The target is the molybdopterin synthase sulfur carrier subunit from Bacteroidota.

Target sequence: MKINVIYFGMIAEAIGKNVETLQINSIQPNTDDLTTFFIQQYPVLKNKSFKIAVNQQMATNNTVINENDEIALLPPFAGG

Starting antibody Fv, with heavy (HC) and light (LC) chains each numbered sequentially: VH: EVKLEESGGGLVQPGGSMKLSCAASGFTFSKTTMDWVRQSPEKGLEWVAEIQSKASGYAIHYAESVKGRFTVSRDDSKSSVYLQMNSLRAEDTGIYYCSGDGFDYWGQGTLVTVSA VL: QVVLTQSPGIMSASPGEKVTITCSASSSLKAVYWFQQKPGTSPKLWIYSTYILASGVPARFRGSGSGTSYSLTISRMEAEDAATYYCQQRDSYPLTFGGGTKLEIK

Here is the predicted structure of the unmutated complex.
Amino acid sequence: MKINVIYFGMIAEAIGKNVETLQINSIQPNTDDLTTFFIQQYPVLKNKSFKIAVNQQMATNNTVINENDEIALLPPFAGG
Amino acid sequence: EVKLEESGGGLVQPGGSMKLSCAASGFTFSKTTMDWVRQSPEKGLEWVAEIQSKASGYAIHYAESVKGRFTVSRDDSKSSVYLQMNSLRAEDTGIYYCSGDGFDYWGQGTLVTVSA
Amino acid sequence: QVVLTQSPGIMSASPGEKVTITCSASSSLKAVYWFQQKPGTSPKLWIYSTYILASGVPARFRGSGSGTSYSLTISRMEAEDAATYYCQQRDSYPLTFGGGTKLEIK
């Protein structure tokens, strides 16, 4: 599954990127699966708090993630 | 279910002191930044203070209008955040909200009235 | 500190009308956040980082802007949208809010 990722604030600074396109080997990832994937992809995120939005809306446990969706990683506080 | 509950508000004379409390549940309190925000008809919403998590060194910030008079603190074992308010002024009157996790969570607020 | 100036301070709109609320910053920002508040309730974070809607916020809401100029737009006003809206900046301490825009239904 291909996704388009946007990184905000301190998350973008920690990764050194503002945007990227990634491949995920999951057929129906939830937000916990994405969190695990991003920490594996960028170990610097292991000790950082961040929130996930899908297609310009904050995700919940019920959010469905589809091919070519826009995924945003946001810090939960100032700088974000 | 996330809950934040403020307490400790009431009527106080100018120059007095008051301590507000905020009890939290339903999230990992020790990993979140906590803020105090107040509201009055004259000034609307005004950010007051912030205390960050242990992982962020418990960093603290204050609005200039309260610096030196207010002290924010937290007790992670009680999932609670506090605001000690000293040298209170009429302009400190308002509803004081506890807010958490980047302003995602809000309590119901507690009213502080500073009046002679 | 960064001063946020909201316009208008108060406005009315009929059902179905397009509504635009503005937030001007005294210095350039990376983003603003929008809050909705109804009488007798706490503020709710409504729009994150200029344009990302909070969970459960209807798609008729939109955030936009950059630099010193930001907007919250409702494409078609509904009665439930009547509330006071505040913008907030988090680029620098102290964190600051706009003065609010009270949106009423006609």

All structures and binding outcomes here are computed predictions, with no affinity measurements behind them.

What does LC Ala54Val do in CDR-L2? Compared with the parent sequence, the best design so far, the predicted effect is strongly negative. LC Ala54 hydrogen-bonds to target Gln57 through its backbone, and the mutant has no reliable pose. Valine keeps those backbone atoms, so the contacts don't explain the loss, though its branching may strain the loop.

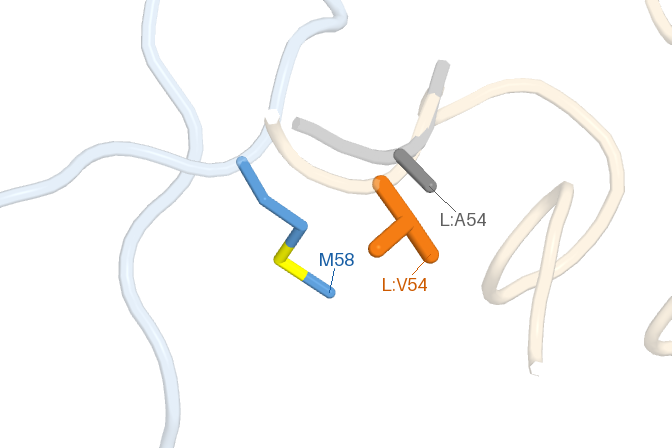
LC Ala54Val near target Met58, with the old side chain gray, the new one orange and the target blue. Here and below, any dashes link polar atoms that lie close in one sampled model; the discussion ignores those that don't recur across predictions.

How about HC Thr33Leu + LC Lys30His, in CDR-H1 and CDR-L1? The predicted effect is negative. In the parent, HC Thr33 rests against target Phe77, while LC Lys30 only grazes target Glu13. Leucine may be too bulky there, but the pose becomes uncertain and either mutation could be responsible.

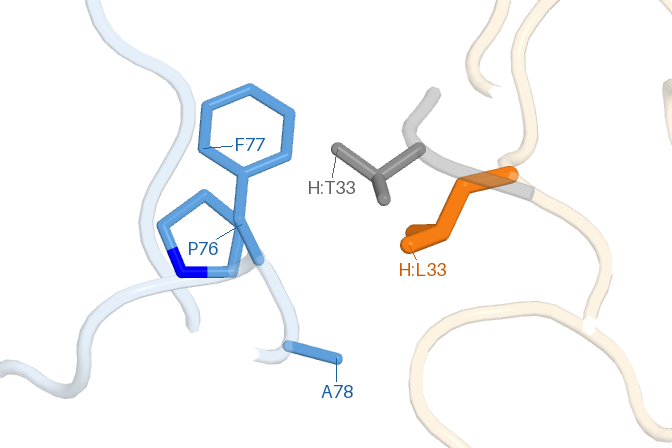
HC Thr33Leu with target Pro76, Phe77 and Ala78.

What happens with HC Asp104Pro in CDR-H3? The model predicts a large negative effect. The aspartate forms a salt bridge with target Lys51. Proline removes the charge and constrains the backbone, and either could explain why no dependable pose remains.

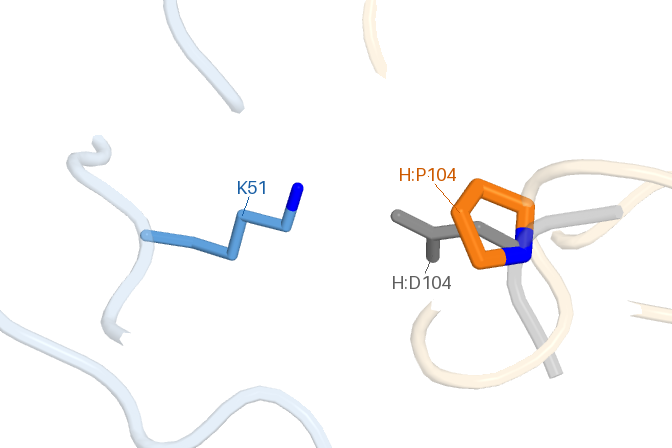
HC Asp104Pro with target Lys51.

And LC Ile52Val + LC Arg90Gly, in CDR-L2 and CDR-L3? This pair has a negative predicted effect. LC Ile52 lies against target Gln56, Gln57 and Met58. LC Arg90 touches target Ala78 and makes a backbone hydrogen bond with target Gly79. Both mutations remove packing surface, which may be why the complex is no longer confidently placed.

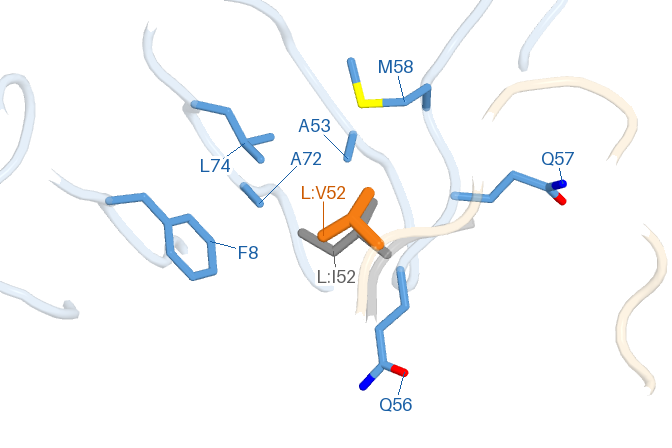
LC Ile52Val amid target residues including Gln56, Gln57 and Met58.

What about LC Leu53Met + LC Arg90Ser? The prediction is essentially unchanged, and the parent sequence stays. Like the leucine, LC Met53 sits against target Gln57 and bonds backbone to backbone with target Gln56 and Met58, bonds that need no particular side chain. LC Ser90 trades the arginine's contacts for packing on target Phe77, so arginine seems dispensable here.

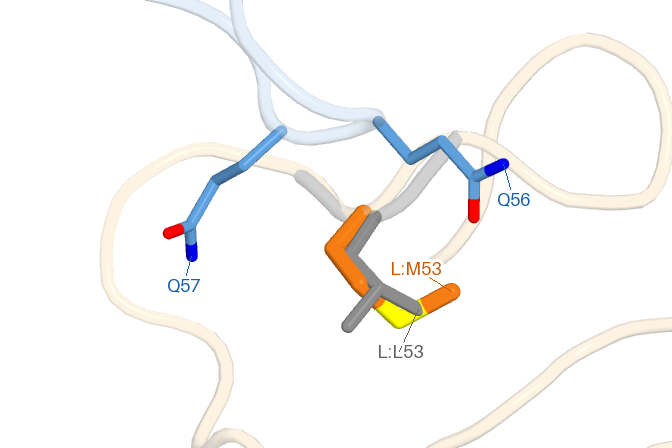
LC Leu53Met with target Gln56 and Gln57.

How does HC Asp104Tyr + LC Ile52Asn fare? Its predicted effect is strongly negative, and the pose is unresolved. Tyrosine cannot form the salt bridge to target Lys51, and asparagine puts a polar amide where isoleucine met target Met58. Both are plausible causes.

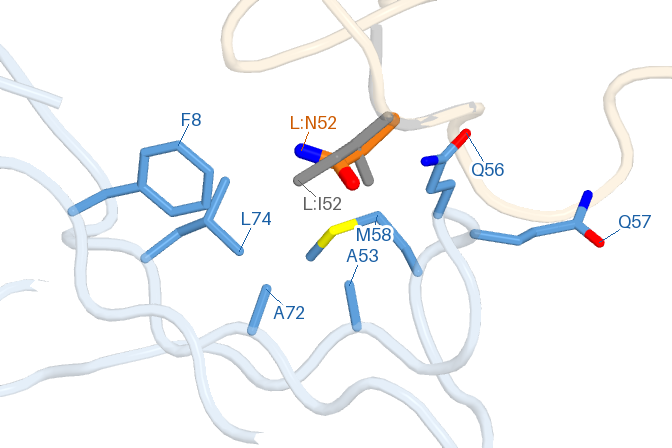
LC Ile52Asn laid onto the parent's pose, near target Gln56, Gln57 and Met58.

What comes of HC Asp101Thr + HC Asp104Glu, both in CDR-H3? A large negative effect is predicted. Both aspartates pair with target Lys51, and HC Asp101 also bonds to it through its backbone. Threonine drops one charge, while glutamate holds the other farther out. With no trustworthy pose, we can't tell which matters more.

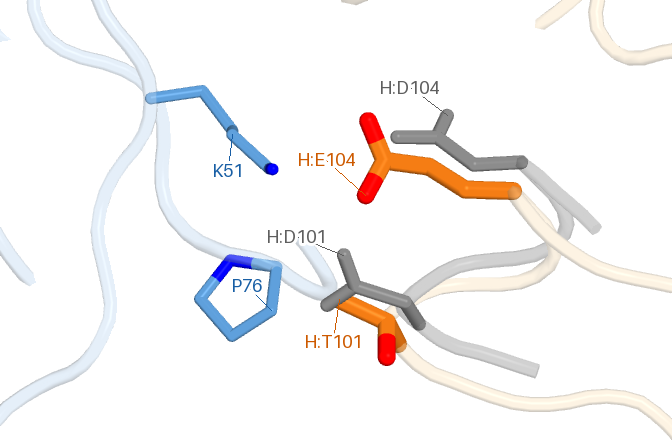
HC Asp101Thr + HC Asp104Glu with target Lys51 and Pro76.

What does LC Ile52Tyr do? The predicted effect is negative. Isoleucine's packing along target Gln56 to Met58 gives way to an uncertain pose. Valine and asparagine also appeared in poorer designs, though with other mutations, so this site may need isoleucine's particular size and shape.

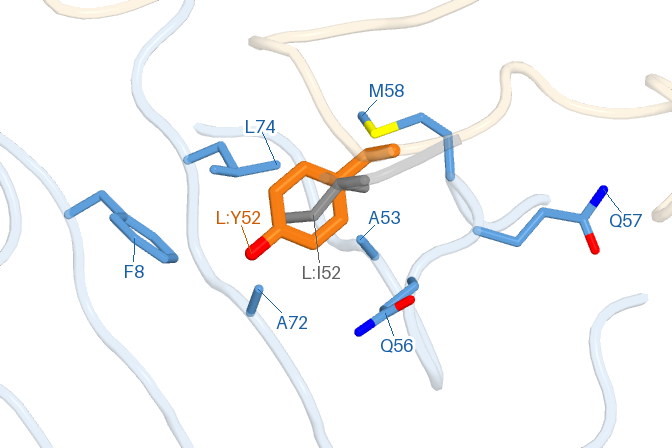
LC Ile52Tyr amid target residues including Gln56, Met58 and Leu74.

How about HC Thr33Asp + LC Ala54Val? The prediction is strongly negative, with no settled pose. Aspartate brings a charge to where threonine touched the ring of target Phe77, which seems a poor match. But LC Ala54Val was very damaging alone, so this says little about the aspartate.

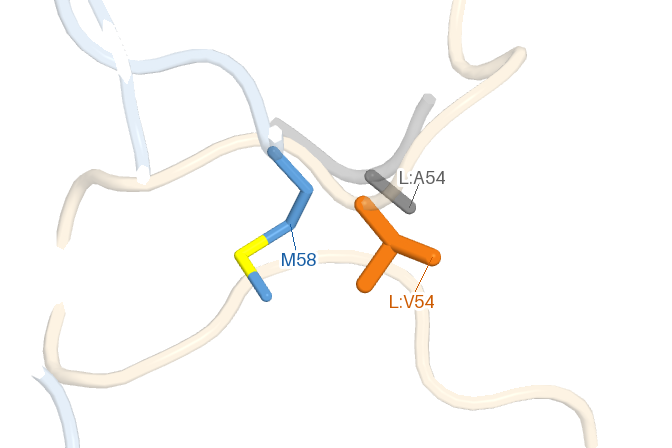
LC Ala54Val with target Met58.

What follows from HC Asp104His + LC Tyr48Met? The effect is predicted to be negative. Histidine lacks the negative charge that pairs with target Lys51, and methionine replaces a framework tyrosine lying against target Met58. The model cannot place the complex reliably, and earlier results make the lost aspartate the likelier cause.

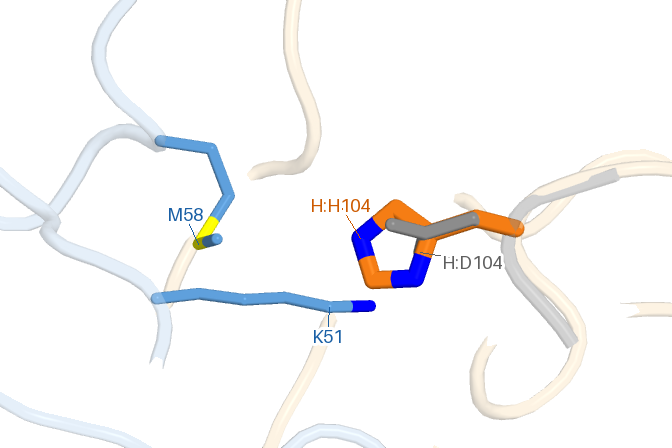
HC Asp104His laid onto the parent's pose, with target Lys51 and Met58.

And HC Asp104Gly + LC Tyr93Arg? Here the predicted effect is large and negative, and the pose is doubtful. LC Tyr93, in CDR-L3, only brushes target Ala78, whereas glycine deletes the side chain that pairs with target Lys51. That deletion is the stronger suspect, though the design doesn't isolate it.

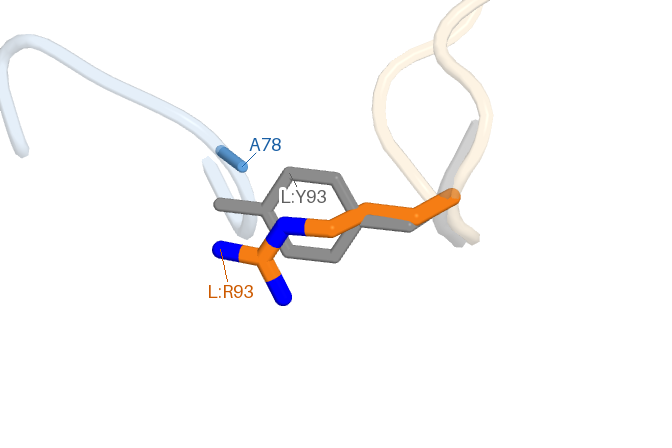
LC Tyr93Arg laid onto the parent's pose, with target Ala78.

What about HC Asp104Ser alone? The predicted effect is strongly negative, again without a credible pose. Serine is small, polar and free of proline's backbone constraint, so this is the clearest hint that the salt bridge to target Lys51 itself matters.

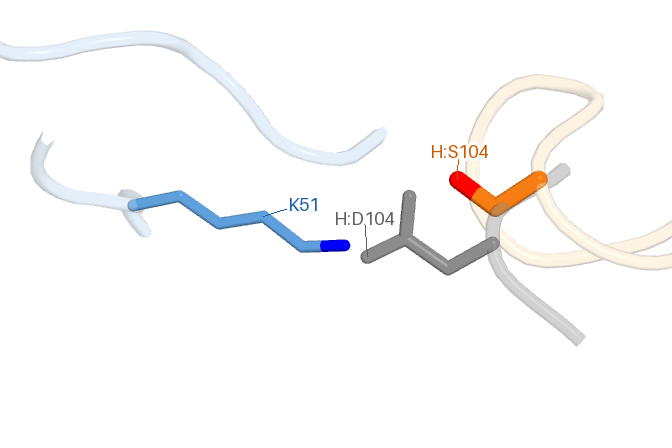
HC Asp104Ser with target Lys51.

How does LC Ser49Ile + LC Ser55Tyr fare in CDR-L2? The predicted effect is strongly positive, and this becomes the parent sequence. LC Ser49 touched target Phe8, and isoleucine keeps that contact while reaching target Leu74. LC Tyr55 gives up serine's hydrogen bond to the target Met58 backbone and lies against target Thr60. Covering more nonpolar surface probably helps, but the credit can't be divided.

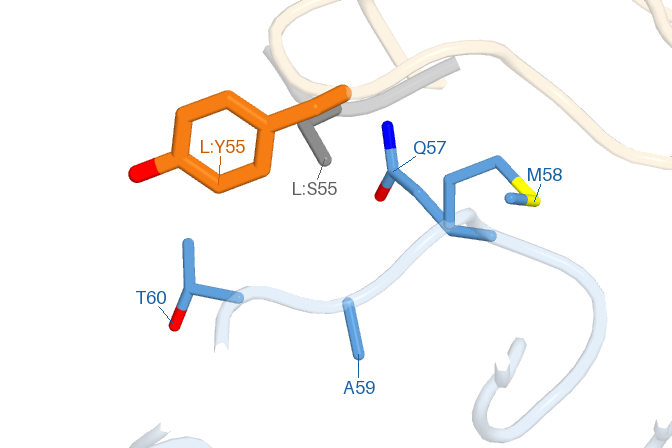
LC Ser55Tyr beside target Gln57, Met58, Ala59 and Thr60.

What does LC Tyr33Phe do in CDR-L1? It has a positive predicted effect and is carried forward. The tyrosine barely reached target Ala78, whereas phenylalanine settles against target Phe77, as LC Ile49 now does too. Losing the hydroxyl may suit this nonpolar spot. In exchange, LC Tyr48 and LC Ile52 lose touch with target Leu74, and LC Tyr51 with target Phe8.

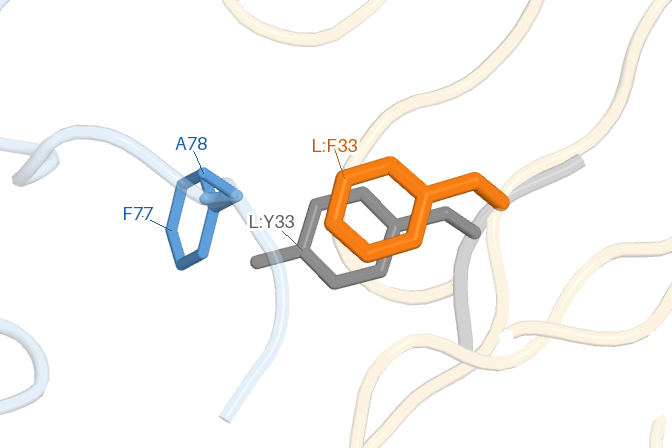
LC Tyr33Phe with target Phe77 and Ala78.

What happens with LC Tyr48Met alone? The predicted effect is neutral, so the parent sequence stands. Methionine keeps the contact with target Met58 and adds target Phe77. Elsewhere, LC Ile49 leaves target Leu74 and contacts around target Gln57 reshuffle, so gains and losses may cancel.

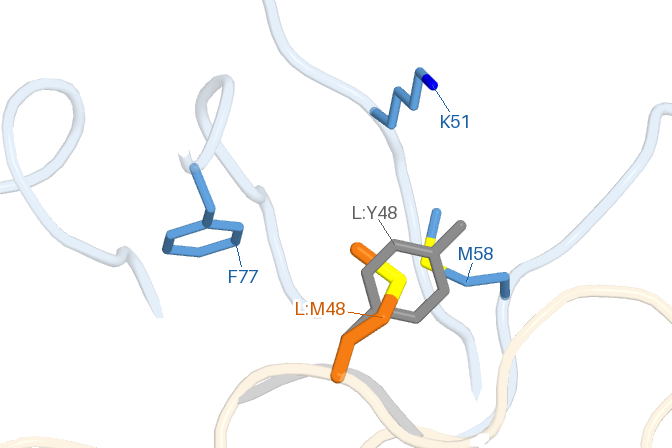
LC Tyr48Met with target Lys51, Met58 and Phe77.

And HC Asp101Trp + LC Tyr48Met? The predicted effect is positive, and both mutations join the parent sequence. Tryptophan gives up aspartate's salt bridge but hydrogen-bonds to target Ser49 and spreads across target Phe50, Lys51, Pro75 and Pro76. HC Tyr105 gains a hydrogen bond to target Lys51, and LC Met48 touches target Met58, Leu74 and Phe77. Since methionine alone was neutral, the broad indole ring probably drives the gain.

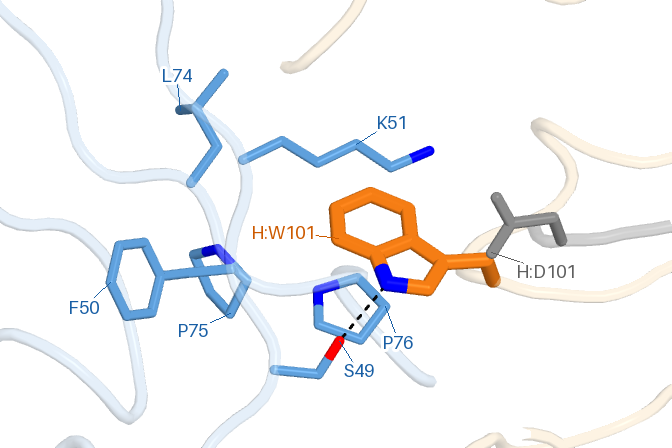
HC Asp101Trp with target Ser49, Phe50, Lys51, Leu74, Pro75 and Pro76.

What comes of LC Phe33Val + LC Met48Val? The model predicts a strongly negative effect. Both original residues pressed on target Phe77, but LC Val33 makes no lasting contact and LC Val48 only skims target Met58 and Leu74. HC Trp101 also slips off target Phe50 and Pro75, and HC Tyr105 loses its bond to target Lys51. Valine is hydrophobic but apparently too short.

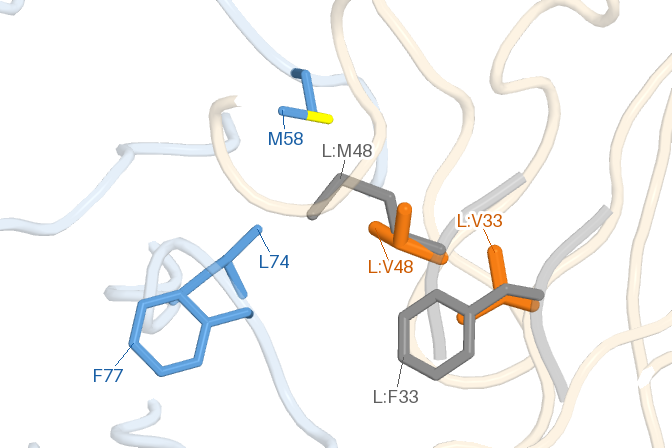
LC Phe33Val + LC Met48Val with target Met58, Leu74 and Phe77.

How about HC Asp104Asn + LC Ile49Phe? The predicted effect is strongly negative, leaving no convincing pose. Asparagine has aspartate's shape without the charge that pairs with target Lys51. Phenylalanine may crowd the spot where isoleucine meets target Phe8 and Phe77, but its share is unknown.

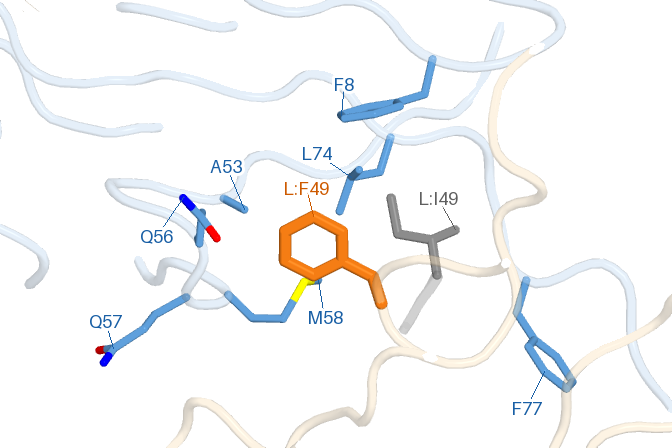
LC Ile49Phe amid target residues including Phe8, Leu74 and Phe77.

The best design overall carries HC Asp101Trp + LC Tyr33Phe + LC Tyr48Met + LC Ser49Ile + LC Ser55Tyr. It has a confidently modelled interface and is predicted to bind far better than the start.

Final sequence: VH: EVKLEESGGGLVQPGGSMKLSCAASGFTFSKTTMDWVRQSPEKGLEWVAEIQSKASGYAIHYAESVKGRFTVSRDDSKSSVYLQMNSLRAEDTGIYYCSGWGFDYWGQGTLVTVSA VL: QVVLTQSPGIMSASPGEKVTITCSASSSLKAVFWFQQKPGTSPKLWIMITYILAYGVPARFRGSGSGTSYSLTISRMEAEDAATYYCQQRDSYPLTFGGGTKLEIK

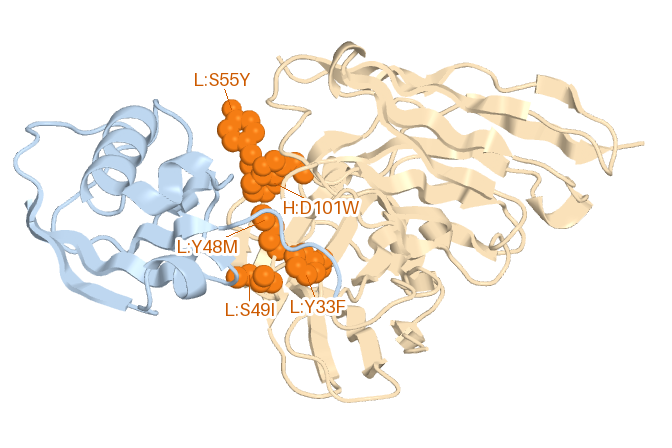
The final complex, with the target pale blue, the binder pale orange and the mutated side chains as orange spheres.

So what does this target want? The predictions favor aspartate at HC 104, paired with target Lys51, since every design that replaced it fared worse. Nearby, they favor tryptophan at HC 101, covering target Phe50, Pro75 and Pro76, with HC Tyr105 also bonding to the lysine.

On the light chain, they favor nonpolar side chains with enough reach for target Phe8, Met58, Leu74 and Phe77: LC Phe33, Ile49 and Ile52, with methionine or tyrosine at LC 48. LC Tyr55 extends the packing to target Thr60. The backbone of LC Leu53 and Ala54 holds target Gln56 to Met58, and LC 53 and 90 appear to tolerate some change.

The predictions argue against removing the HC 104 charge, putting valine at LC 54 or tyrosine at LC 52, and shortening LC 33 and 48 together.